# Side-chain replacements in a nanobody against an anti-sigma-factor antagonist

The target, an anti-sigma-factor antagonist from Desulfonatronospira: MNNSMQQNDIQILKLTGDCSVQNATEVLQLFSQALETAQSLALDLSEVEKSDISLMQIICAAHQSFAAREKCIRLSGLPSEPVMETWKSGGFGQVCLFGREECLFKEVGVNG

The starting nanobody: EVQLVESGGGLVQAGGSLRLSCVASGIDSNLDFMAWYRQPPGNERDWVATILKDDTNYADSVKGRFTVSRDNAKNTLYLQMNSLEPEDTATYYCWDLLNGIWGQGTLVTVSS

The predicted pose of the binder on its target:
Amino acid sequence: MNNSMQQNDIQILKLTGDCSVQNATEVLQLFSQALETAQSLALDLSEVEKSDISLMQIICAAHQSFAAREKCIRLSGLPSEPVMETWKSGGFGQVCLFGREECLFKEVGVNG
Amino acid sequence: EVQLVESGGGLVQAGGSLRLSCVASGIDSNLDFMAWYRQPPGNERDWVATILKDDTNYADSVKGRFTVSRDNAKNTLYLQMNSLEPEDTATYYCWDLLNGIWGQGTLVTVSS
Repeated sequence: MNNSMQQNDIQILKLTGDCSVQNATEVLQLFSQALETAQSLALDLSEVEKSDISLMQIICAAHQSFAAREKCIRLSGLPSEPVMETWKSGGFGQVCLFGREECLFKEVGVNG
Repeated sequence: EVQLVESGGGLVQAGGSLRLSCVASGIDSNLDFMAWYRQPPGNERDWVATILKDDTNYADSVKGRFTVSRDNAKNTLYLQMNSLEPEDTATYYCWDLLNGIWGQGTLVTVSS
């Protein structure tokens, strides 16, 4: 807890429940709000119950938006199984996230 | 603010082709992170295609038949749809992932 000014700026965003395209507007609003207020964002996906490719697209866009403003976003731990399945089956994990060399799942050490 | 307007939908026979356009406007418009979704009658929105900078991805159901592209000079995203099937009948939406904005949609009806 000491010697880090960024610890005071770290914001946690925890997503729960249904994070599919049906709720994409609400999920995007949470990221937009976090982008306005946080210098560092810890993203907790451990309790997401439903996921589809829209969530990966939102996370990819959020990652780019934070990077463009010299802000940090990273996963706080392992995502839930629905998120892991979406990430692996959608093809986004290797193309979108690695295409920028800043992969959120890679940075957390997610090995599948 | 960013606004998206889709066009090019209509009635087409199975096996036919259509090209959809999504014109982006507004000072912050950027075609680097865009997606096409579709909503079949009575169903949820389904992912169709994504363009993320130089990478494109497609849902398995449309691979080889649909192509996403963009013309930055016209600030326009395209979806070329070939070999259309009745199951492609839907309202098609473009989505600006960075700005979190959906277009209003364009209806495509594929008759058998």

The site on the target comprises helical residues Ala24, Thr25, Leu28, Ile53, Ser54, Gln57, Ile58, Cys60, Ala61, Gln64 and Ser65, with Val21, Gln22, Lys50 and Phe92 in loops. Numbering is sequential along each chain and follows no antibody scheme.

Every structure and effect described here comes from computer prediction rather than measurement. Each mutant carries one replacement in the baseline, the best nanobody so far.

## 1. K53R

Lys53, in the nanobody's CDR2, makes no consistent contact with the target. Is K53R predicted to make this binder stickier?

No, about equally sticky, so the baseline stays. Arg53 hydrogen-bonds to target Gln64, but that bond may merely replace bonds to water.

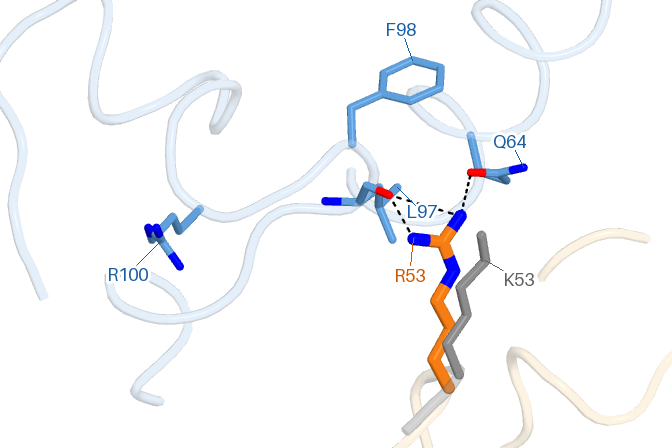
K53R with target Gln64, Leu97, Phe98 and Arg100, showing the old side chain in gray, the new in orange and target residues in blue. Only one of the repeated predictions is pictured each time, with dashes for its possible hydrogen bonds; the text counts only contacts that most of the models share.

## 2. G100S

Gly100 in CDR3 grazes target Leu28. Is G100S a gain, a loss or neutral for predicted binding?

A large loss. The mutant cannot be placed reliably on the target. Perhaps the loop needs glycine's small size or backbone freedom.

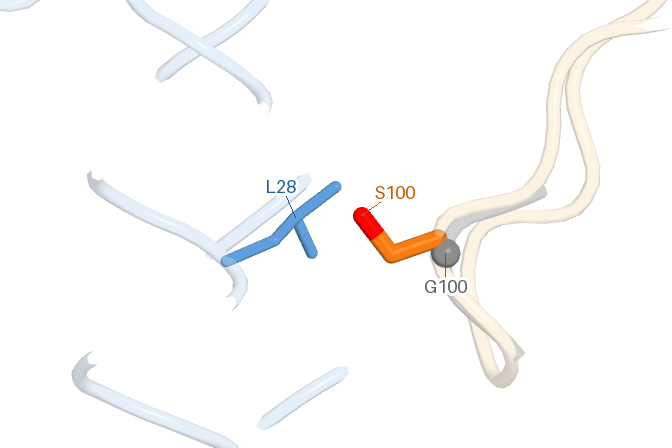
G100S laid onto the baseline's pose, with target Leu28.

## 3. L97Q

Leu97 in CDR3 rests against target Gln57. Would swapping the baseline for L97Q improve our hit?

No, the prediction is a major setback, with no dependable binding arrangement. A polar amide probably suits this spot less well than a hydrocarbon.

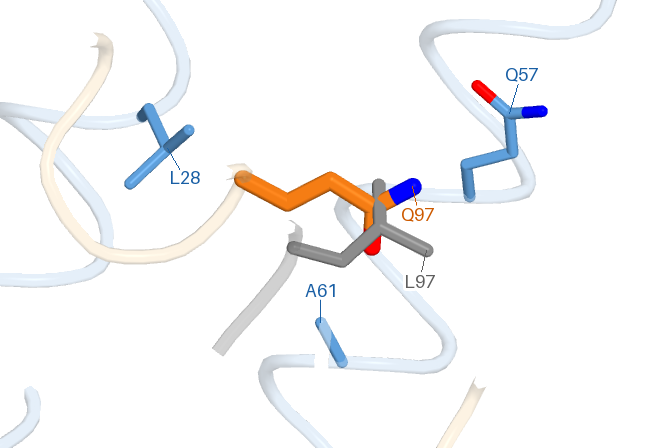
L97Q with target Leu28, Gln57 and Ala61.

## 4. F33Y

Phe33 in CDR1 lies against target Gln64. Is the effect of F33Y on computed affinity positive, negative or null?

Positive, and F33Y joins the baseline. Tyr33 keeps the packing and adds a hydrogen bond to target Gln64, although binder Tyr37 stops packing against target Ser54. The benefit plausibly comes from retaining the ring while offering a hydroxyl to a polar neighbor.

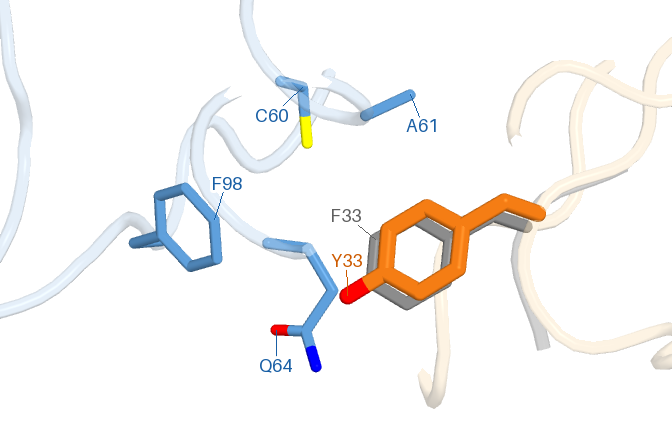
F33Y with target Cys60, Ala61, Gln64 and Phe98.

## 5. L97I

Binder Leu97 leans on target Gln57. Does L97I cost us anything in predicted binding?

No, it gains, and is carried forward. Ile97 touches both Gln57 and Ala61 on the target, while binder Tyr33 loses its hydrogen bond to target Gln64. Unlike glutamine, isoleucine stays nonpolar, and branching nearer the backbone seems to fit this helix better.

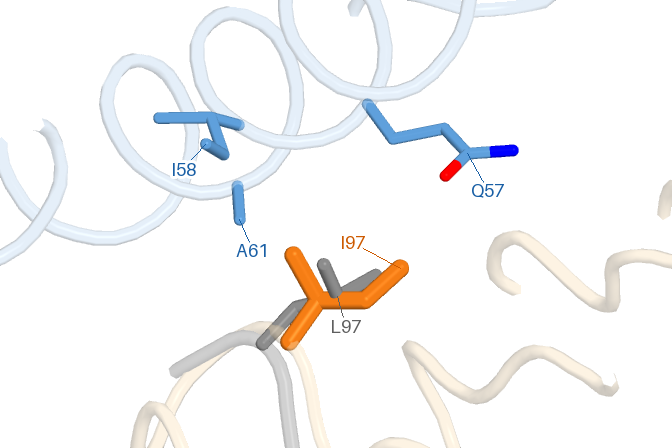
L97I with target Gln57, Ile58 and Ala61.

## 6. Y33I

Binder Tyr33 now contacts target Ala61 and Gln64. Good or bad for modelled binding: Y33I?

Very bad. Ile33 keeps both partners, but binder Glu44 loses its packing with target Gln22, as does binder Trp95 with target Leu28. A flat ring here may help seat the whole nanobody.

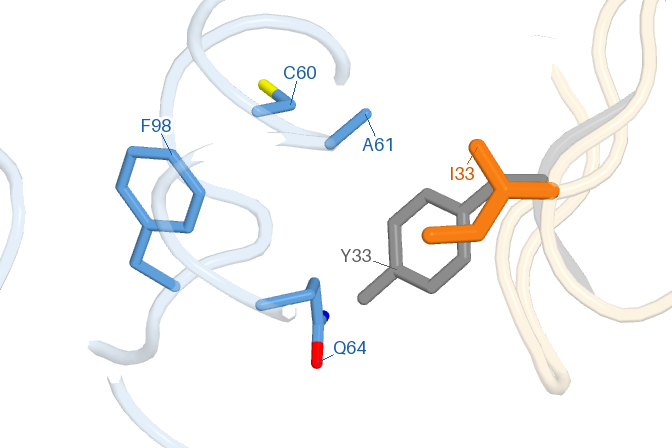
Y33I with target Cys60, Ala61, Gln64 and Phe98.

## 7. T50I

Thr50 in CDR2 hydrogen-bonds to target Gln57. Is T50I expected to make the binder stickier?

No, far less sticky, and no convincing complex emerges. Isoleucine removes the hydroxyl and adds bulk, which may crowd target Gln57.

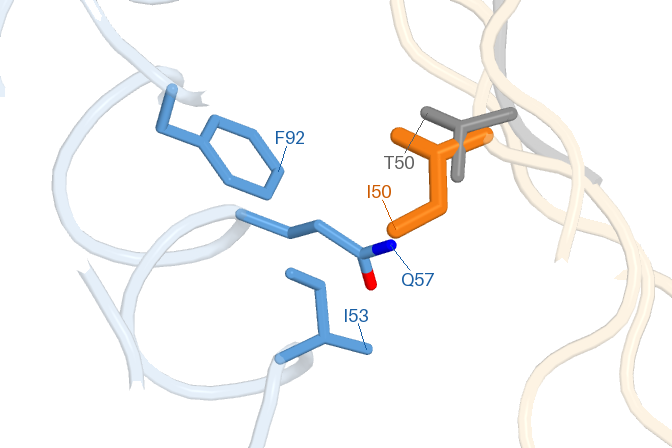
T50I laid onto the baseline's pose, with target Ile53, Gln57 and Phe92.

## 8. W95F

Trp95 in CDR3 nestles among target Ala24, Leu28, Ser54 and Ile58. Does W95F count as a gain, a loss or neutral for computed binding?

A heavy loss, leaving the nanobody's placement uncertain. Phenylalanine is aromatic but probably too small to bridge the two target helices as tryptophan does.

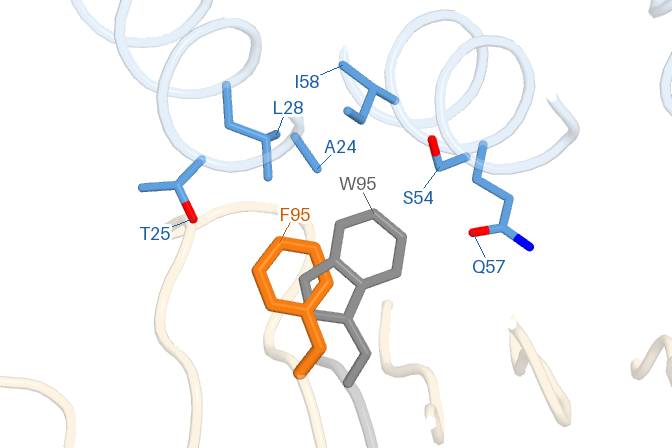
W95F with target Ala24, Thr25, Leu28, Ser54, Gln57 and Ile58.

## 9. W95N

Binder Trp95 still covers that mostly nonpolar patch. Would adopting W95N improve our hit?

No, it is a severe predicted setback, without a trustworthy bound structure. Small, polar asparagine likely supplies neither the reach nor the greasy surface needed.

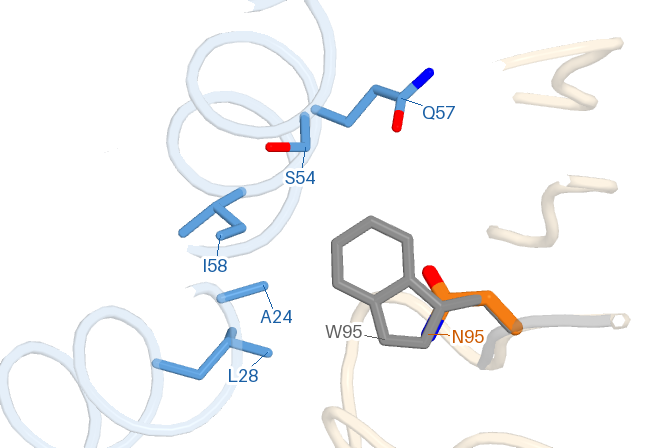
W95N laid onto the baseline's pose, with target Ala24, Leu28, Ser54, Gln57 and Ile58.

## 10. D55I

Asp55 in CDR2 only brushes target Val95. Is the effect of D55I on predicted affinity positive, negative or null?

Essentially null, so Asp55 stays. Ile55 settles against target Val95, and binder Tyr33 regains its hydrogen bond to target Gln64. These added contacts leave the flat result unexplained.

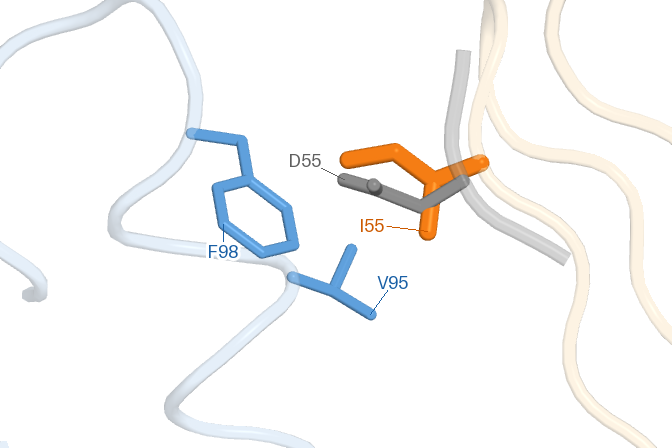
D55I with target Val95 and Phe98.

## 11. L98F

Leu98 in CDR3 sits against target Ala61. Does L98F cost anything in modelled binding?

Yes, a great deal, and the mutant has no reliable docking position. The larger, rigid ring may not fit so close to the helix.

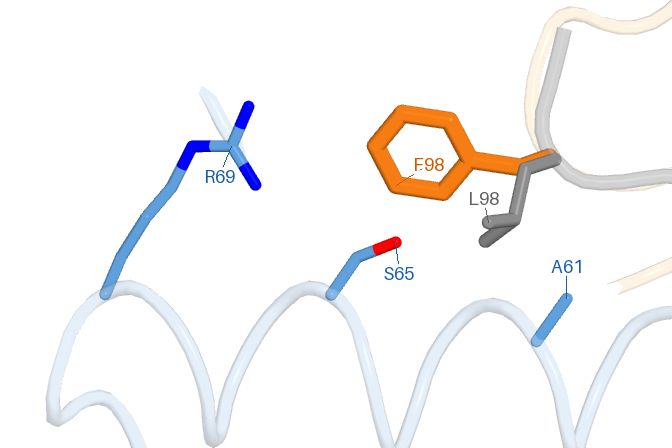
L98F with target Ala61, Ser65 and Arg69.

## 12. W95L

Binder Trp95 reaches from target Ala24 and Leu28 across to Ser54 and Ile58. Is W95L good or bad for predicted binding?

Very bad, with the complex left in doubt. Leucine is hydrophobic, which suggests that greasiness without tryptophan's breadth is insufficient.

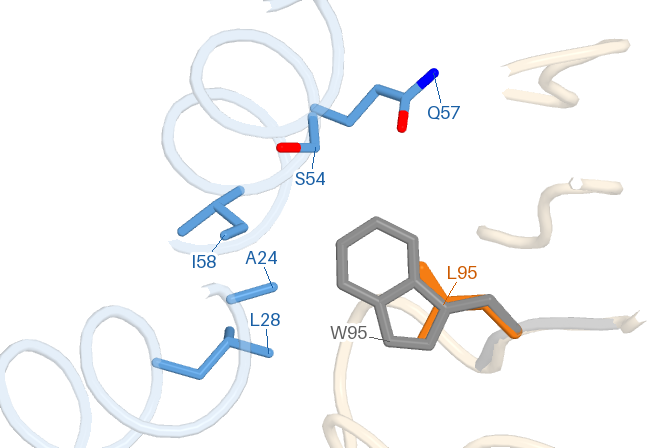
W95L laid onto the baseline's pose, with target Ala24, Leu28, Ser54, Gln57 and Ile58.

## 13. T50A

Binder Thr50 retains its hydrogen bond to target Gln57. Is T50A predicted to make the binder stickier?

Yes, stickier, and it enters the baseline. Ala50 only skims target Gln57, while binder Tyr33 gains contact with target Cys60. Taken with T50I, this suggests that room matters more here than the hydrogen bond.

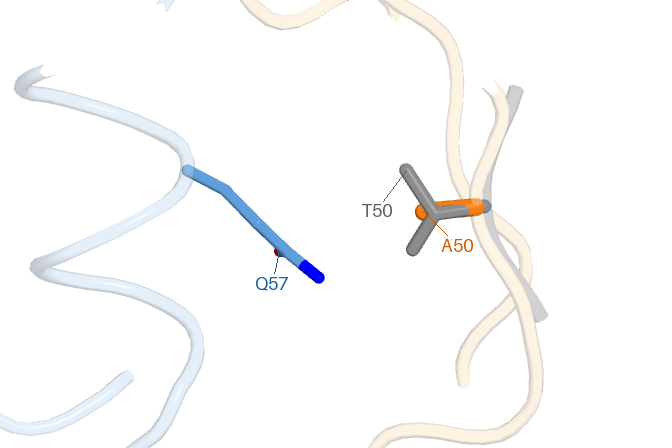
T50A with target Gln57.

## 14. W95I

In the new baseline, Trp95 still meets target Ala24, Leu28, Ser54 and Ile58. Is W95I a gain, a loss or neutral for expected binding?

A large loss, with no credible placement. The compact, branched shape that helps at binder position 97 probably leaves much of this patch uncovered.

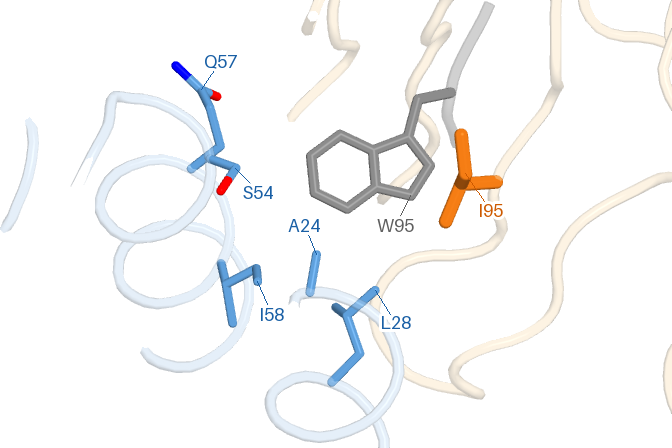
W95I with target Ala24, Leu28, Ser54, Gln57 and Ile58.

## 15. W95M

Binder Trp95 lays a rigid double ring on those same residues. Would trading the baseline for W95M improve our hit?

No, the computed setback is large, and the bound arrangement is uncertain. Methionine is long and flexible, but apparently cannot stand in for a broad, flat surface.

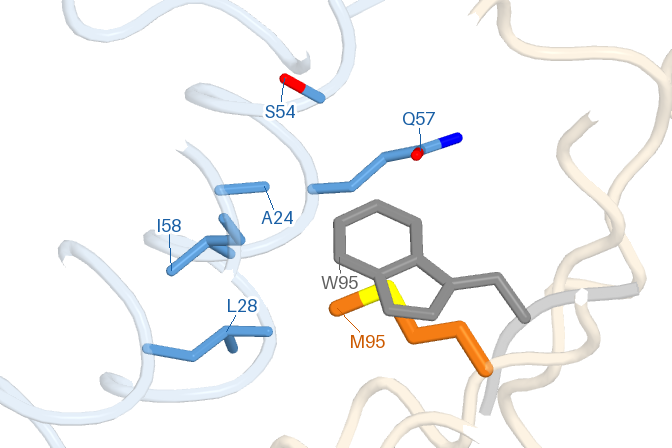
W95M with target Ala24, Leu28, Ser54, Gln57 and Ile58.

## 16. A35Q

Ala35 in CDR1 makes glancing contact with target Gln57. Is the effect of A35Q on modelled affinity positive, negative or null?

Strongly negative, and no dependable complex results. As at binder position 50, extra bulk beside target Gln57 probably causes crowding.

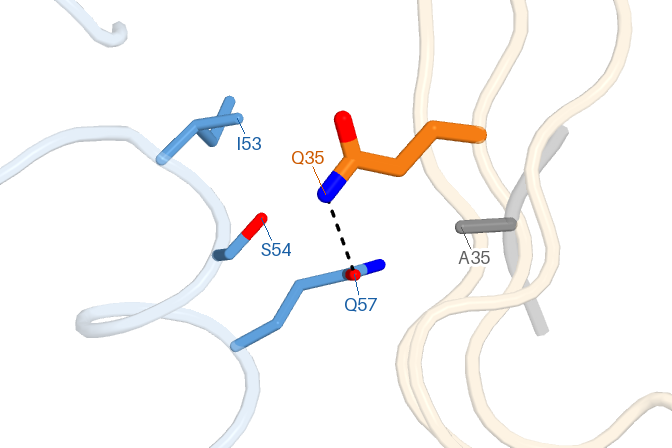
A35Q with target Ile53, Ser54 and Gln57.

## 17. L98I

Binder Leu98 presses on target Ala61. Does L98I cost us any predicted binding?

No, it holds about level, and the baseline keeps Leu98. Ile98 also contacts target Ala61, suggesting that this position tolerates a same-sized aliphatic side chain more readily than phenylalanine's ring.

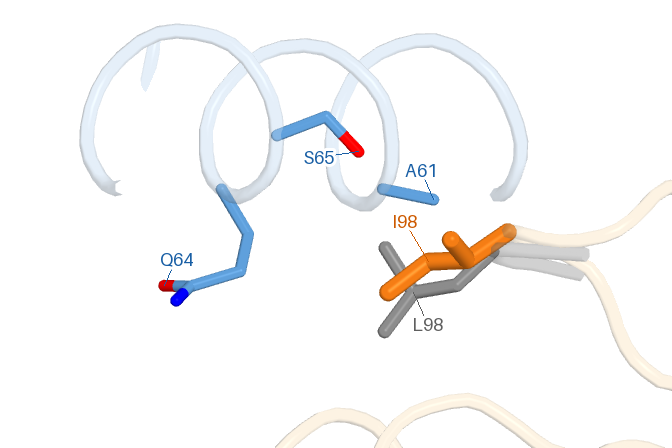
L98I with target Ala61, Gln64 and Ser65.

## What this target wants from a binder

The best design combines F33Y, T50A and L97I. It is predicted to bind far better than the starting nanobody, through a confidently modelled interface.

Its sequence: EVQLVESGGGLVQAGGSLRLSCVASGIDSNLDYMAWYRQPPGNERDWVAAILKDDTNYADSVKGRFTVSRDNAKNTLYLQMNSLEPEDTATYYCWDILNGIWGQGTLVTVSS

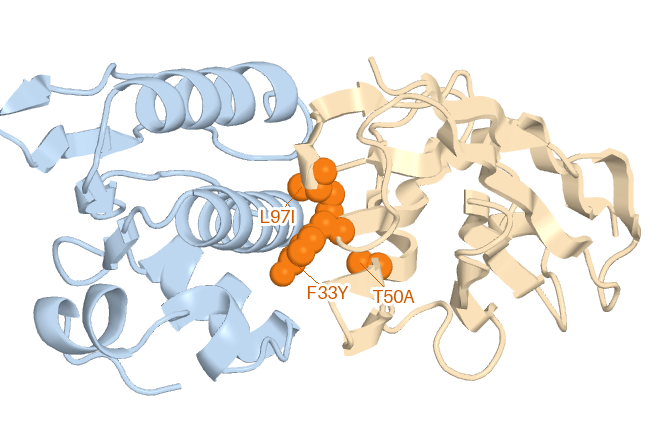
The final complex, with the target pale blue, the binder pale orange and the side chains from F33Y, T50A and L97I as orange spheres.

The predictions favor a hydrophobic CDR3 built around Trp95, which covers target Ala24, Leu28, Ser54 and Ile58 and tolerates none of the replacements tried. Nearby, they favor isoleucine at binder position 97, against target Gln57, Ile58 and Ala61, with leucine or isoleucine at binder position 98 and glycine at 100.

In the other binder loops, they favor an aromatic ring at 33, preferably tyrosine, over target Cys60, Ala61 and Gln64. Alanines at binder positions 35 and 50 appear to leave room for target Gln57, which hydrogen-bonds to framework Tyr37. Binder Glu44, Trp47, Leu52 and Trp102 complete the interface, meeting target Gln22, Ile53, Cys60 and Val21 respectively, though neither they nor Tyr37 are tested by replacement.

In the binder, the predictions argue against shrinking Trp95, removing the ring at 33, putting a polar amide at 97, or adding bulk at 35, 50, 98 or 100. The new contacts at 53 and 55 bring no clear computed benefit, so fit against the target's helices appears to matter more than extra contacts at the edge.